# Side-chain changes in a nanobody designed against acyl carrier protein

The target is an acyl carrier protein from Pseudomonadota, one of a family of small proteins that shuttle growing acyl chains between enzymes.

Target sequence: MRNDNGDMPSKDQVIETVLDILVRITGLDEREQLSGATNPAKDLHVDTDDLSVFIAEVERHFHIDAPQVEWFGIDGTIESVSSLVLRHLSK

Starting nanobody (VHH): QVQLQESGGGLVQAGGSLRLSCVASGRIPSDYASVWFRQAPGKERKFVAAIYRDQTGYAESVKGRFTISRDNAKNTVHLQMNSLKPEDTAVYYCHSATLFPLNEYWGKGTQVTVSS

Computed backbone of the complex, before any changes:
């Protein structure tokens, strides 16, 4: 997926979009306190079912299809999710 | 509660092979992946390979040389390491975890040293 200018999105743009998806999936009302450093599981206690929905919605939004095992290799921060997304957009 | 124990490390010449094993002391639920990480002296711990149910994945630096597998009957995960290079020298850690990870177990590590 490309941004409004037809260029690859920046990591910051991907982070903001991923955080918006997280808020939508979880119903959290603390959006402005979230950042690339946020770990949904460890910091926000998002359970496994919601994490699976979150991954699916991220992949749907960005039109990527990452092998599931790659998701087990990240550190769980939004920044690491965003890096995974960018890696698959640039292929 | 669950303990992971690595074995099979050692000293090997470049081009050689080693087979690492990771045995879990108790049942690990099916929503956990099994992952190998490695850490060379003074460097960050790095992803090597993962297995989750029937899916496998590898770091680019080891693709084609390493194979991860699981024996569910023995509660064991293996890492077959072929065509070893000096840069593969590291402590190899067995890791079992859910996504992000919400829950995780780590082994104590096993040393692999590849001499030139």
């Amino acid at each position: 997926m490309r941004n409004d200018n037809g260029d690859m999105p920046s990591k910051d743009q991907v982070i903001e979009t991923v955080l918006d998806i997280l808020v939508r999936i979880t119903g959290l009302d603390e959006r402005e306190q979230l950042s690339g450093a946020t770990n949904p599981a460890k910091d926000l206690h998002v359970d496994t079912d919601d994490l699976s929905v979150f991954i699916a919605e991220v992949e749907r939004h960005f039109h990527i299809d990452a092998p599931q095992v790659e998701w087990f290799g990240i550190d769980g921060t939004i920044e690491s999710v965003s890096s995974l997304v960018l890696r698959h957009l640039s292929k | 509660q669950v303990q992971l124990q690595e074995s099979g490390g050692g000293l090997v010449q470049a081009g050689g092979s080693l087979r690492l094993s990771c045995v879990a002391s108790g049942r690990i639920p099916s929503d956990y992946a099994s992952v190998w990480f490695r850490q060379a002296p003074g460097k960050e711990r790095k992803f090597v390979a993962a297995i989750y149910r029937d899916q496998t994945g590898y770091a680019e630096s080891v693709k084609g040389r390493f194979t991860i597998s699981r024996d569910n009957a023995k509660n064991t995960v293996h890492l077959q390491m072929n065509s070893l290079k000096p840069e593969d020298t590291a402590v190899y850690y067995c890791h079992s975890a859910t996504l992000f990870p919400l829950n995780e177990y780590w082994g104590k590590g096993t040393q692999v040293t590849v001499s030139s």

Residues are numbered sequentially along each chain, without an antibody numbering scheme. The site on the target spans helices and loops. Its hydrophobic residues include Leu51, Phe54, Ile55, Val69, Trp71, Phe72 and Val81, and its polar residues include Asn39, Lys42, Asp47 and Gln68. The nanobody approaches mainly through its binding loops, CDR1, CDR2 and CDR3.

All structures and effects on binding are a prediction model's estimates, presumably reasonable but not measured. Each mutant carries a change to the binder and is compared with the template, the best design up to that point.

(1) In the Asp31Val mutant, predicted recognition of the target is far poorer than in the starting template. Asp31, in CDR1, only grazes target Phe72, yet with valine the model cannot place the binder reliably. So marginal a contact does not explain the loss.

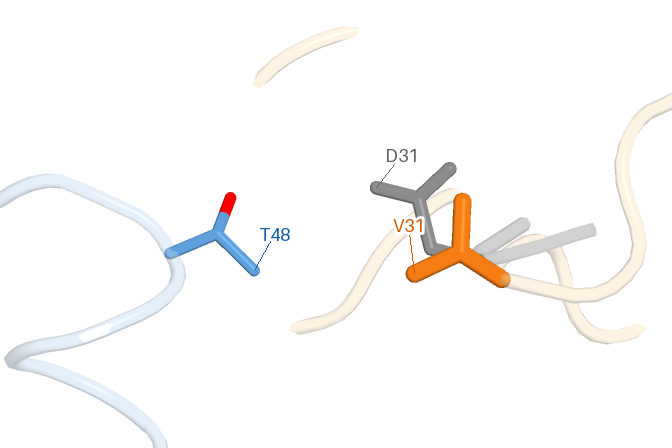
Asp31Val and target Thr48, with the old side chain in gray, the new one in orange and the target in blue. Dashes in these pictures mark polar contacts in a single prediction; only those that persist from model to model count as bonds in the text.

(2) For Asp31Ser, the model expects binding to hold, and the template is unchanged. Serine brushes target Phe72 as aspartate does. The charge therefore seems dispensable, and the difficulty with valine may lie in its branched, hydrophobic side chain.

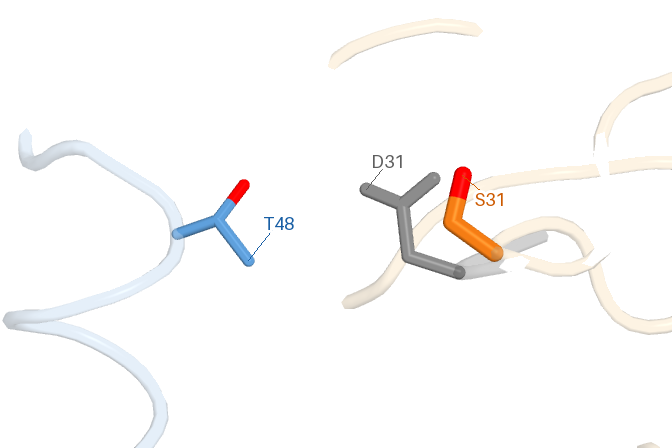
Asp31Ser, shown with target Thr48.

(3) With Tyr52Ile on the binder, computed affinity decreases relative to the template. This CDR2 tyrosine lies against target Gln68 and Phe72. Isoleucine keeps only the Phe72 contact, and binder Gln55 also loses its hydrogen bond to Gln68, suggesting that the ring's reach helps seat the loop.

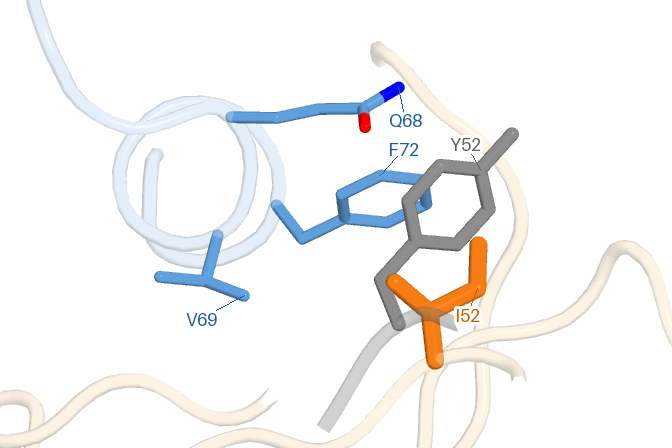
Tyr52Ile with target Gln68, Val69 and Phe72.

(4) The predicted effect of Ala50Val is that binding stays about the same. The larger CDR2 side chain rests on target Val69, which alanine hardly reaches. Binder Gln55 also settles against Val69, moving its hydrogen bond from target Gln68 to the Val69 backbone, while binder Leu102 meets target Thr48. These contacts bring no net benefit, and alanine is retained.

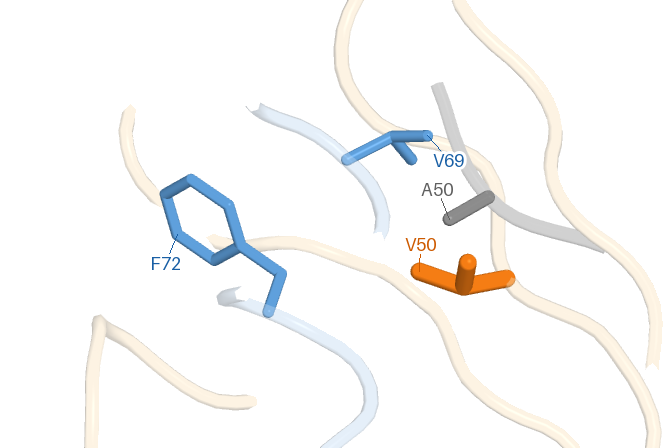
Ala50Val with target Val69 and Phe72.

(5) Carrying Phe100Ile, the nanobody is expected to bind far less readily. Phe100, in CDR3, nestles among target Pro40, Leu51, Phe54, Ile55, Ile74, Gly76 and Val81, and its backbone forms a hydrogen bond with Asn39. The mutant has no dependable modelled orientation, plausibly because isoleucine cannot fill this hydrophobic pocket.

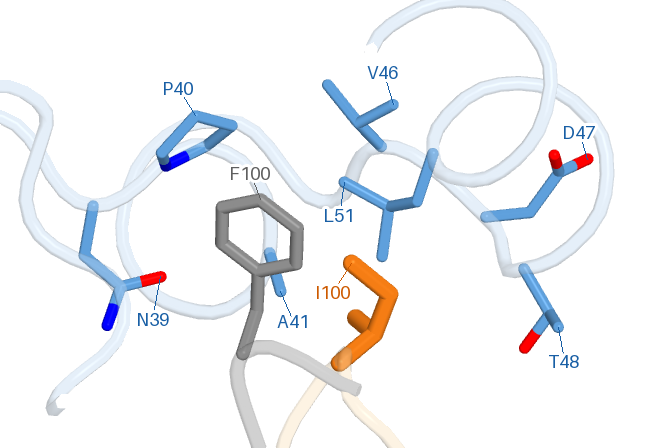
Phe100Ile laid onto the template's pose, with target residues including Asn39, Pro40 and Leu51.

(6) In the Leu99Trp mutant, modelled recognition is poorer than in the template. Leu99, in CDR3, fits against target Ile55, Trp71 and Phe72. The indole may be too bulky for that space, although the mutant's placement is too uncertain to show this.

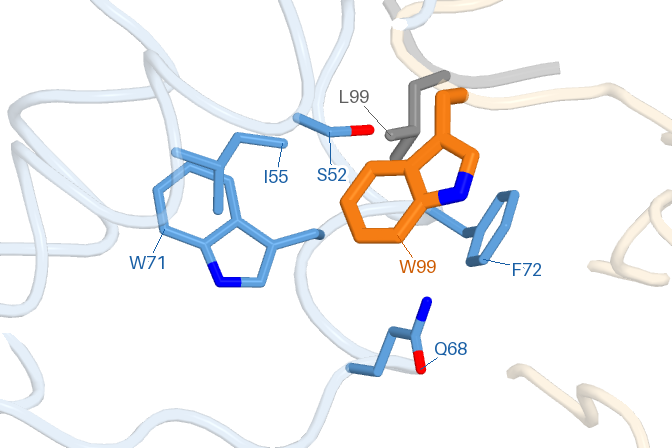
Leu99Trp with target Ile55, Trp71 and Phe72.

(7) For Phe100Tyr, the model expects binding to fall sharply. The template's ring sits in the target's hydrophobic pocket, whereas no convincing complex emerges with tyrosine. The added hydroxyl presumably lacks either room or a hydrogen-bonding partner there.

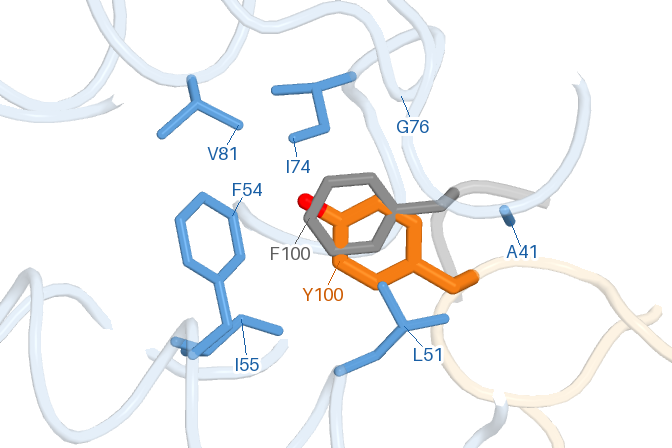
Phe100Tyr with target Leu51, Phe54, Ile55 and Val81.

(8) With Glu104Val on the binder, predicted affinity drops far below the template's. Glu104, in CDR3, forms a salt bridge with target Lys42. Valine cannot do so, and the model no longer settles on a binding mode, suggesting that the charge pair helps anchor the loop.

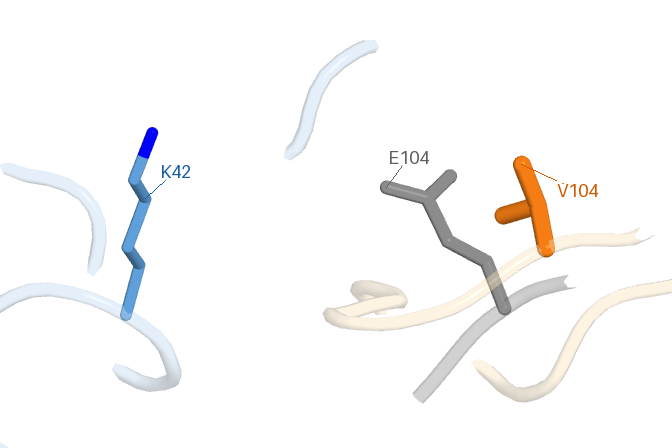
Glu104Val with target Lys42.

(9) The expected effect of Pro101Gly is that binding gets stronger, and this mutant becomes the template. Glycine gives up most of the CDR3 proline's contact with target Lys42. Meanwhile binder Tyr52 and Gln55 come to rest on target Val69, and Gln55 trades its hydrogen bond to Gln68 for one to the Val69 backbone. The same trade brings no gain in Ala50Val, so the benefit may instead come from a freer CDR3 backbone.

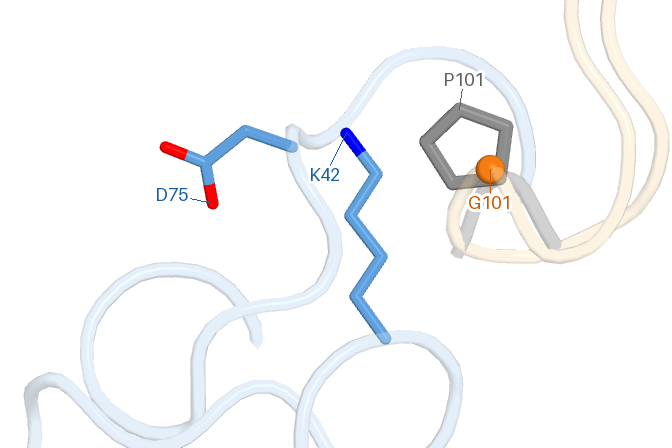
Pro101Gly with target Lys42 and Asp75.

(10) Carrying Leu99Phe, the nanobody is predicted to bind less readily. In the current template, leucine touches target Leu51 as well as Ile55, Trp71 and Phe72. Phenylalanine loses Leu51 and keeps the rest. Together with the tryptophan result, this suggests a space better shaped for leucine than for an aromatic ring.

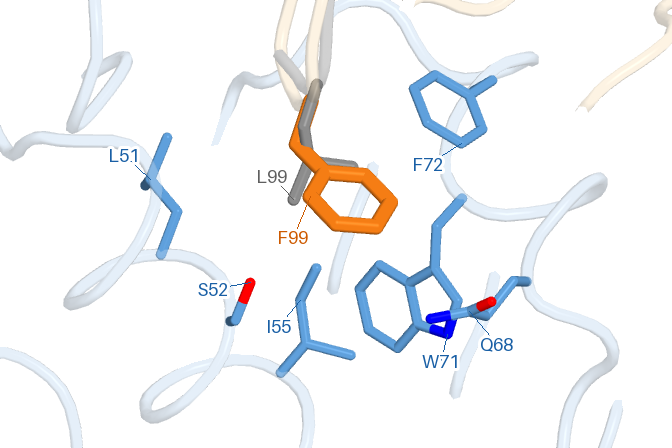
Leu99Phe with target Leu51, Ile55, Trp71 and Phe72.

(11) In the Leu99Lys mutant, computed recognition is far poorer than in the template. Lysine still lies along target Ile55, Trp71 and Phe72 and adds a hydrogen bond to Gln68. However, it loses Leu51, and binder Phe100 loses its backbone bond to target Asn39. The new bond probably cannot repay the cost of placing a charge in nonpolar surroundings.

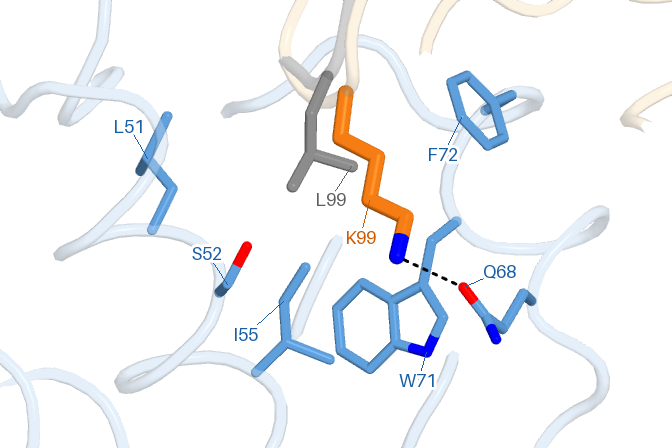
Leu99Lys with target Ile55, Gln68, Trp71 and Phe72.

(12) For Phe100Trp, the model expects binding to fall steeply. Tryptophan stays in the pocket and forms a hydrogen bond with the backbone of target Trp71, but forfeits the template's contact with Pro40 and backbone bond to Asn39. Accommodating the larger ring appears to shift the loop from its seat.

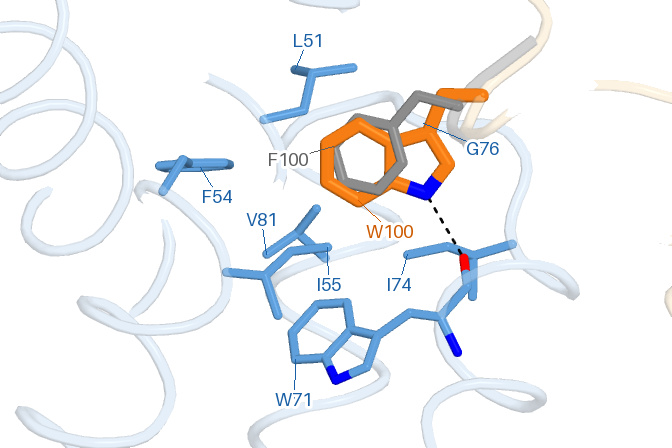
Phe100Trp with target Leu51, Phe54, Ile55 and Trp71.

(13) With Leu102Lys on the binder, predicted affinity increases, and the change joins the template. This CDR3 leucine contacts target Ala41 and Asp47. Lysine keeps Ala41 and donates a hydrogen bond to the backbone of Val46, while binder Phe100 loses touch with target Ile74. A long side chain with a polar tip plausibly suits this loop of the target, and the nearby acidic Asp47 may favor its charge.

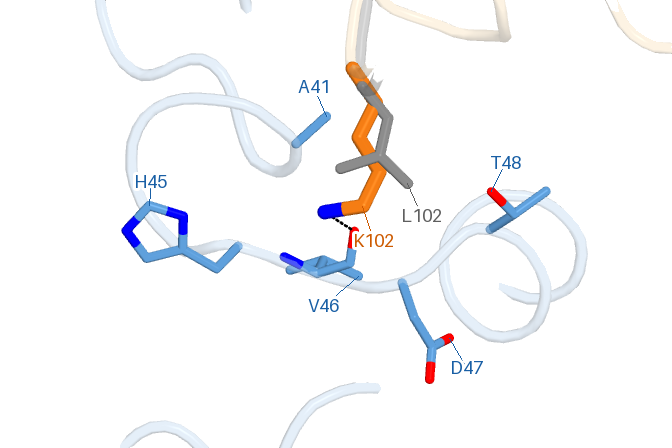
Leu102Lys with target Ala41, Val46 and Asp47.

(14) The modelled effect of Ala97Thr is stronger binding, and this change is also carried forward. Both side chains at this CDR3 position merely skim target Phe72. Elsewhere, binder Lys102 gains contact with target Asp47, and binder Leu99 parts from target Leu51. The contacts do not clearly explain the gain, which may reflect an adjustment in loop shape.

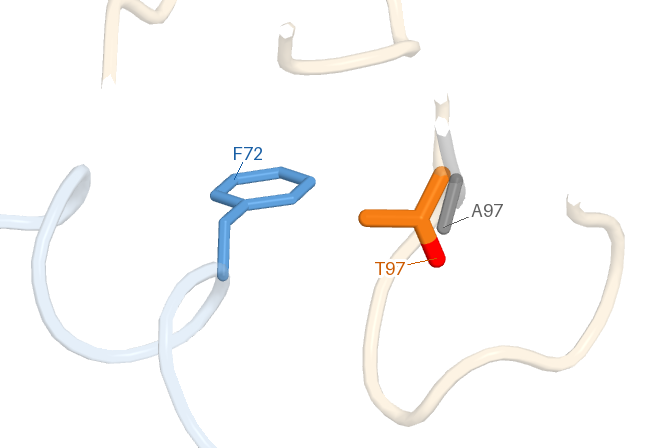
Ala97Thr with target Phe72.

(15) Carrying Thr98Trp, the nanobody is expected to bind much less readily. Thr98, in CDR3, scarcely reaches target Phe72, whereas tryptophan lies against Thr48 and Leu51. The added contacts do not account for the loss, though so large a side chain could strain the loop.

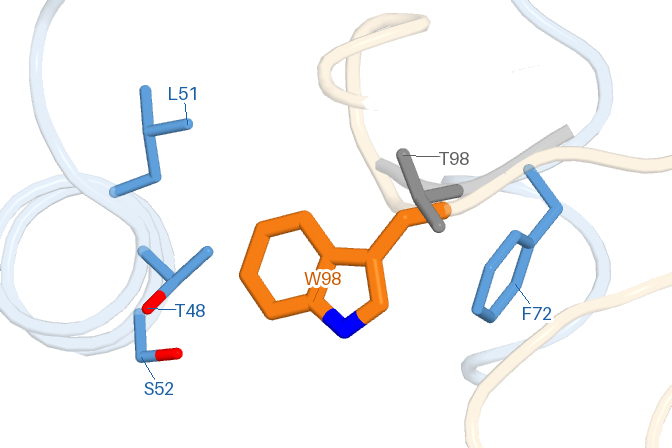
Thr98Trp with target Thr48, Leu51, Ser52 and Phe72.

(16) In the Thr97Ile mutant, predicted recognition is far poorer than in the template. Isoleucine meets target Phe72 more fully than threonine does, but binder Lys102 loses its contact with target Asp47. Both residues branch at the beta carbon, so threonine's advantage over isoleucine probably lies in its smaller size or its hydroxyl.

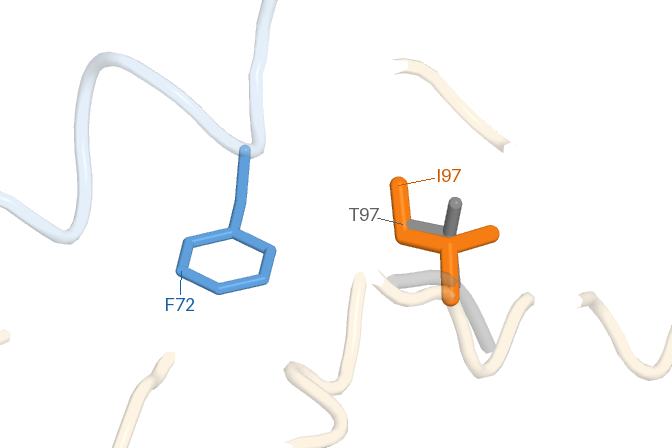
Thr97Ile with target Phe72.

(17) For Tyr52Gln, the model expects binding to fall. Tyrosine now spans target Gln68, Val69 and Phe72, while glutamine touches only Phe72. Neither this polar side chain nor the hydrophobic isoleucine seems able to replace the broad face of the ring.

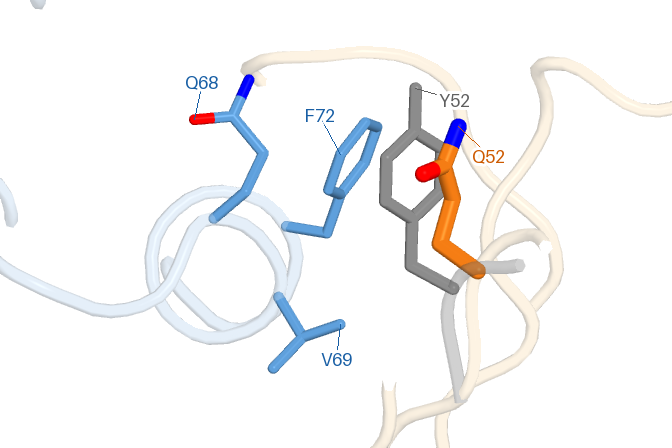
Tyr52Gln with target Gln68, Val69 and Phe72.

(18) With Phe100Ile made on the current template, computed affinity decreases greatly. Isoleucine retains target Phe54, Ile55 and Gly76 but loses Pro40, Leu51, Trp71, Val81 and the backbone bond to Asn39. Binder Tyr52 and Leu99 also separate from target Val69 and Trp71, respectively, and a new contact between framework Phe37 and target Gly73 does not compensate. This supports the earlier inference of an underfilled pocket.

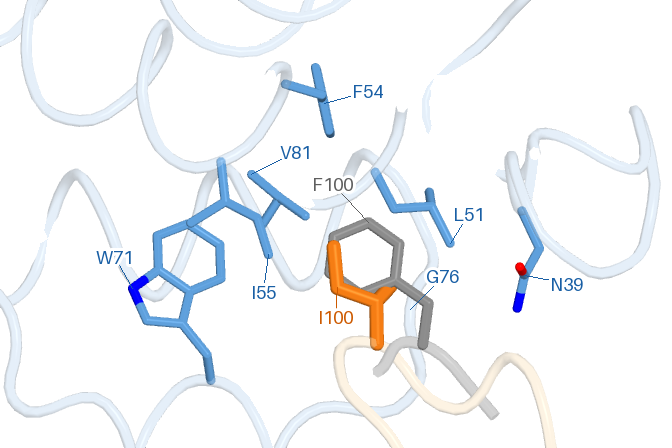
Phe100Ile with target Asn39, Leu51, Phe54, Ile55 and Trp71.

The best design overall is Ala97Thr/Pro101Gly/Leu102Lys. It is predicted to bind far better than the starting nanobody, and its interface is modelled with confidence.

Final sequence: QVQLQESGGGLVQAGGSLRLSCVASGRIPSDYASVWFRQAPGKERKFVAAIYRDQTGYAESVKGRFTISRDNAKNTVHLQMNSLKPEDTAVYYCHSTTLFGKNEYWGKGTQVTVSS

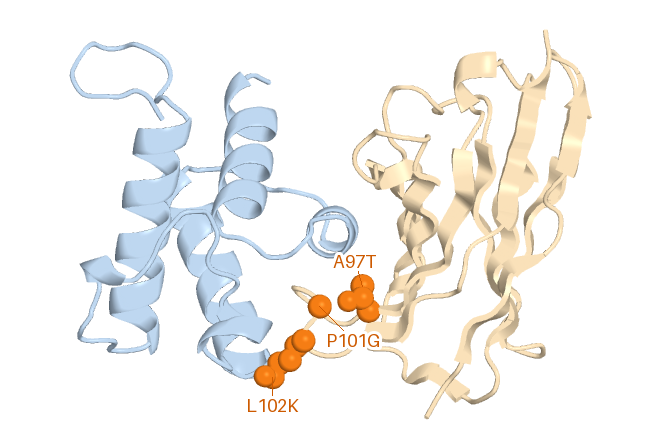
The final complex, with the target in pale blue, the binder in pale orange and the side chains that differ from the start as orange spheres.

For this target, the predictions favor an interface built around binder Phe100, which suits the hydrophobic pocket far better than isoleucine, tyrosine or tryptophan. They favor leucine beside it at position 99, against target Ile55, Trp71 and Phe72, and tyrosine at 52, across target Gln68, Val69 and Phe72. Polar support comes from binder Glu104, paired with target Lys42, and binder Lys102, bonded to the backbone of target Val46. Glycine at 101 and threonine at 97 are preferred despite little direct contact, perhaps because they help CDR3 settle.

The changes to avoid in the binder, by the same predictions, are aromatic rings or a positive charge at 99, bulky hydrophobic residues at 97 and 98, and valine at 31 or 104. Added contacts alone are a poor guide, and the favored changes adjust CDR3 while leaving Leu99, Phe100 and the salt bridge in place.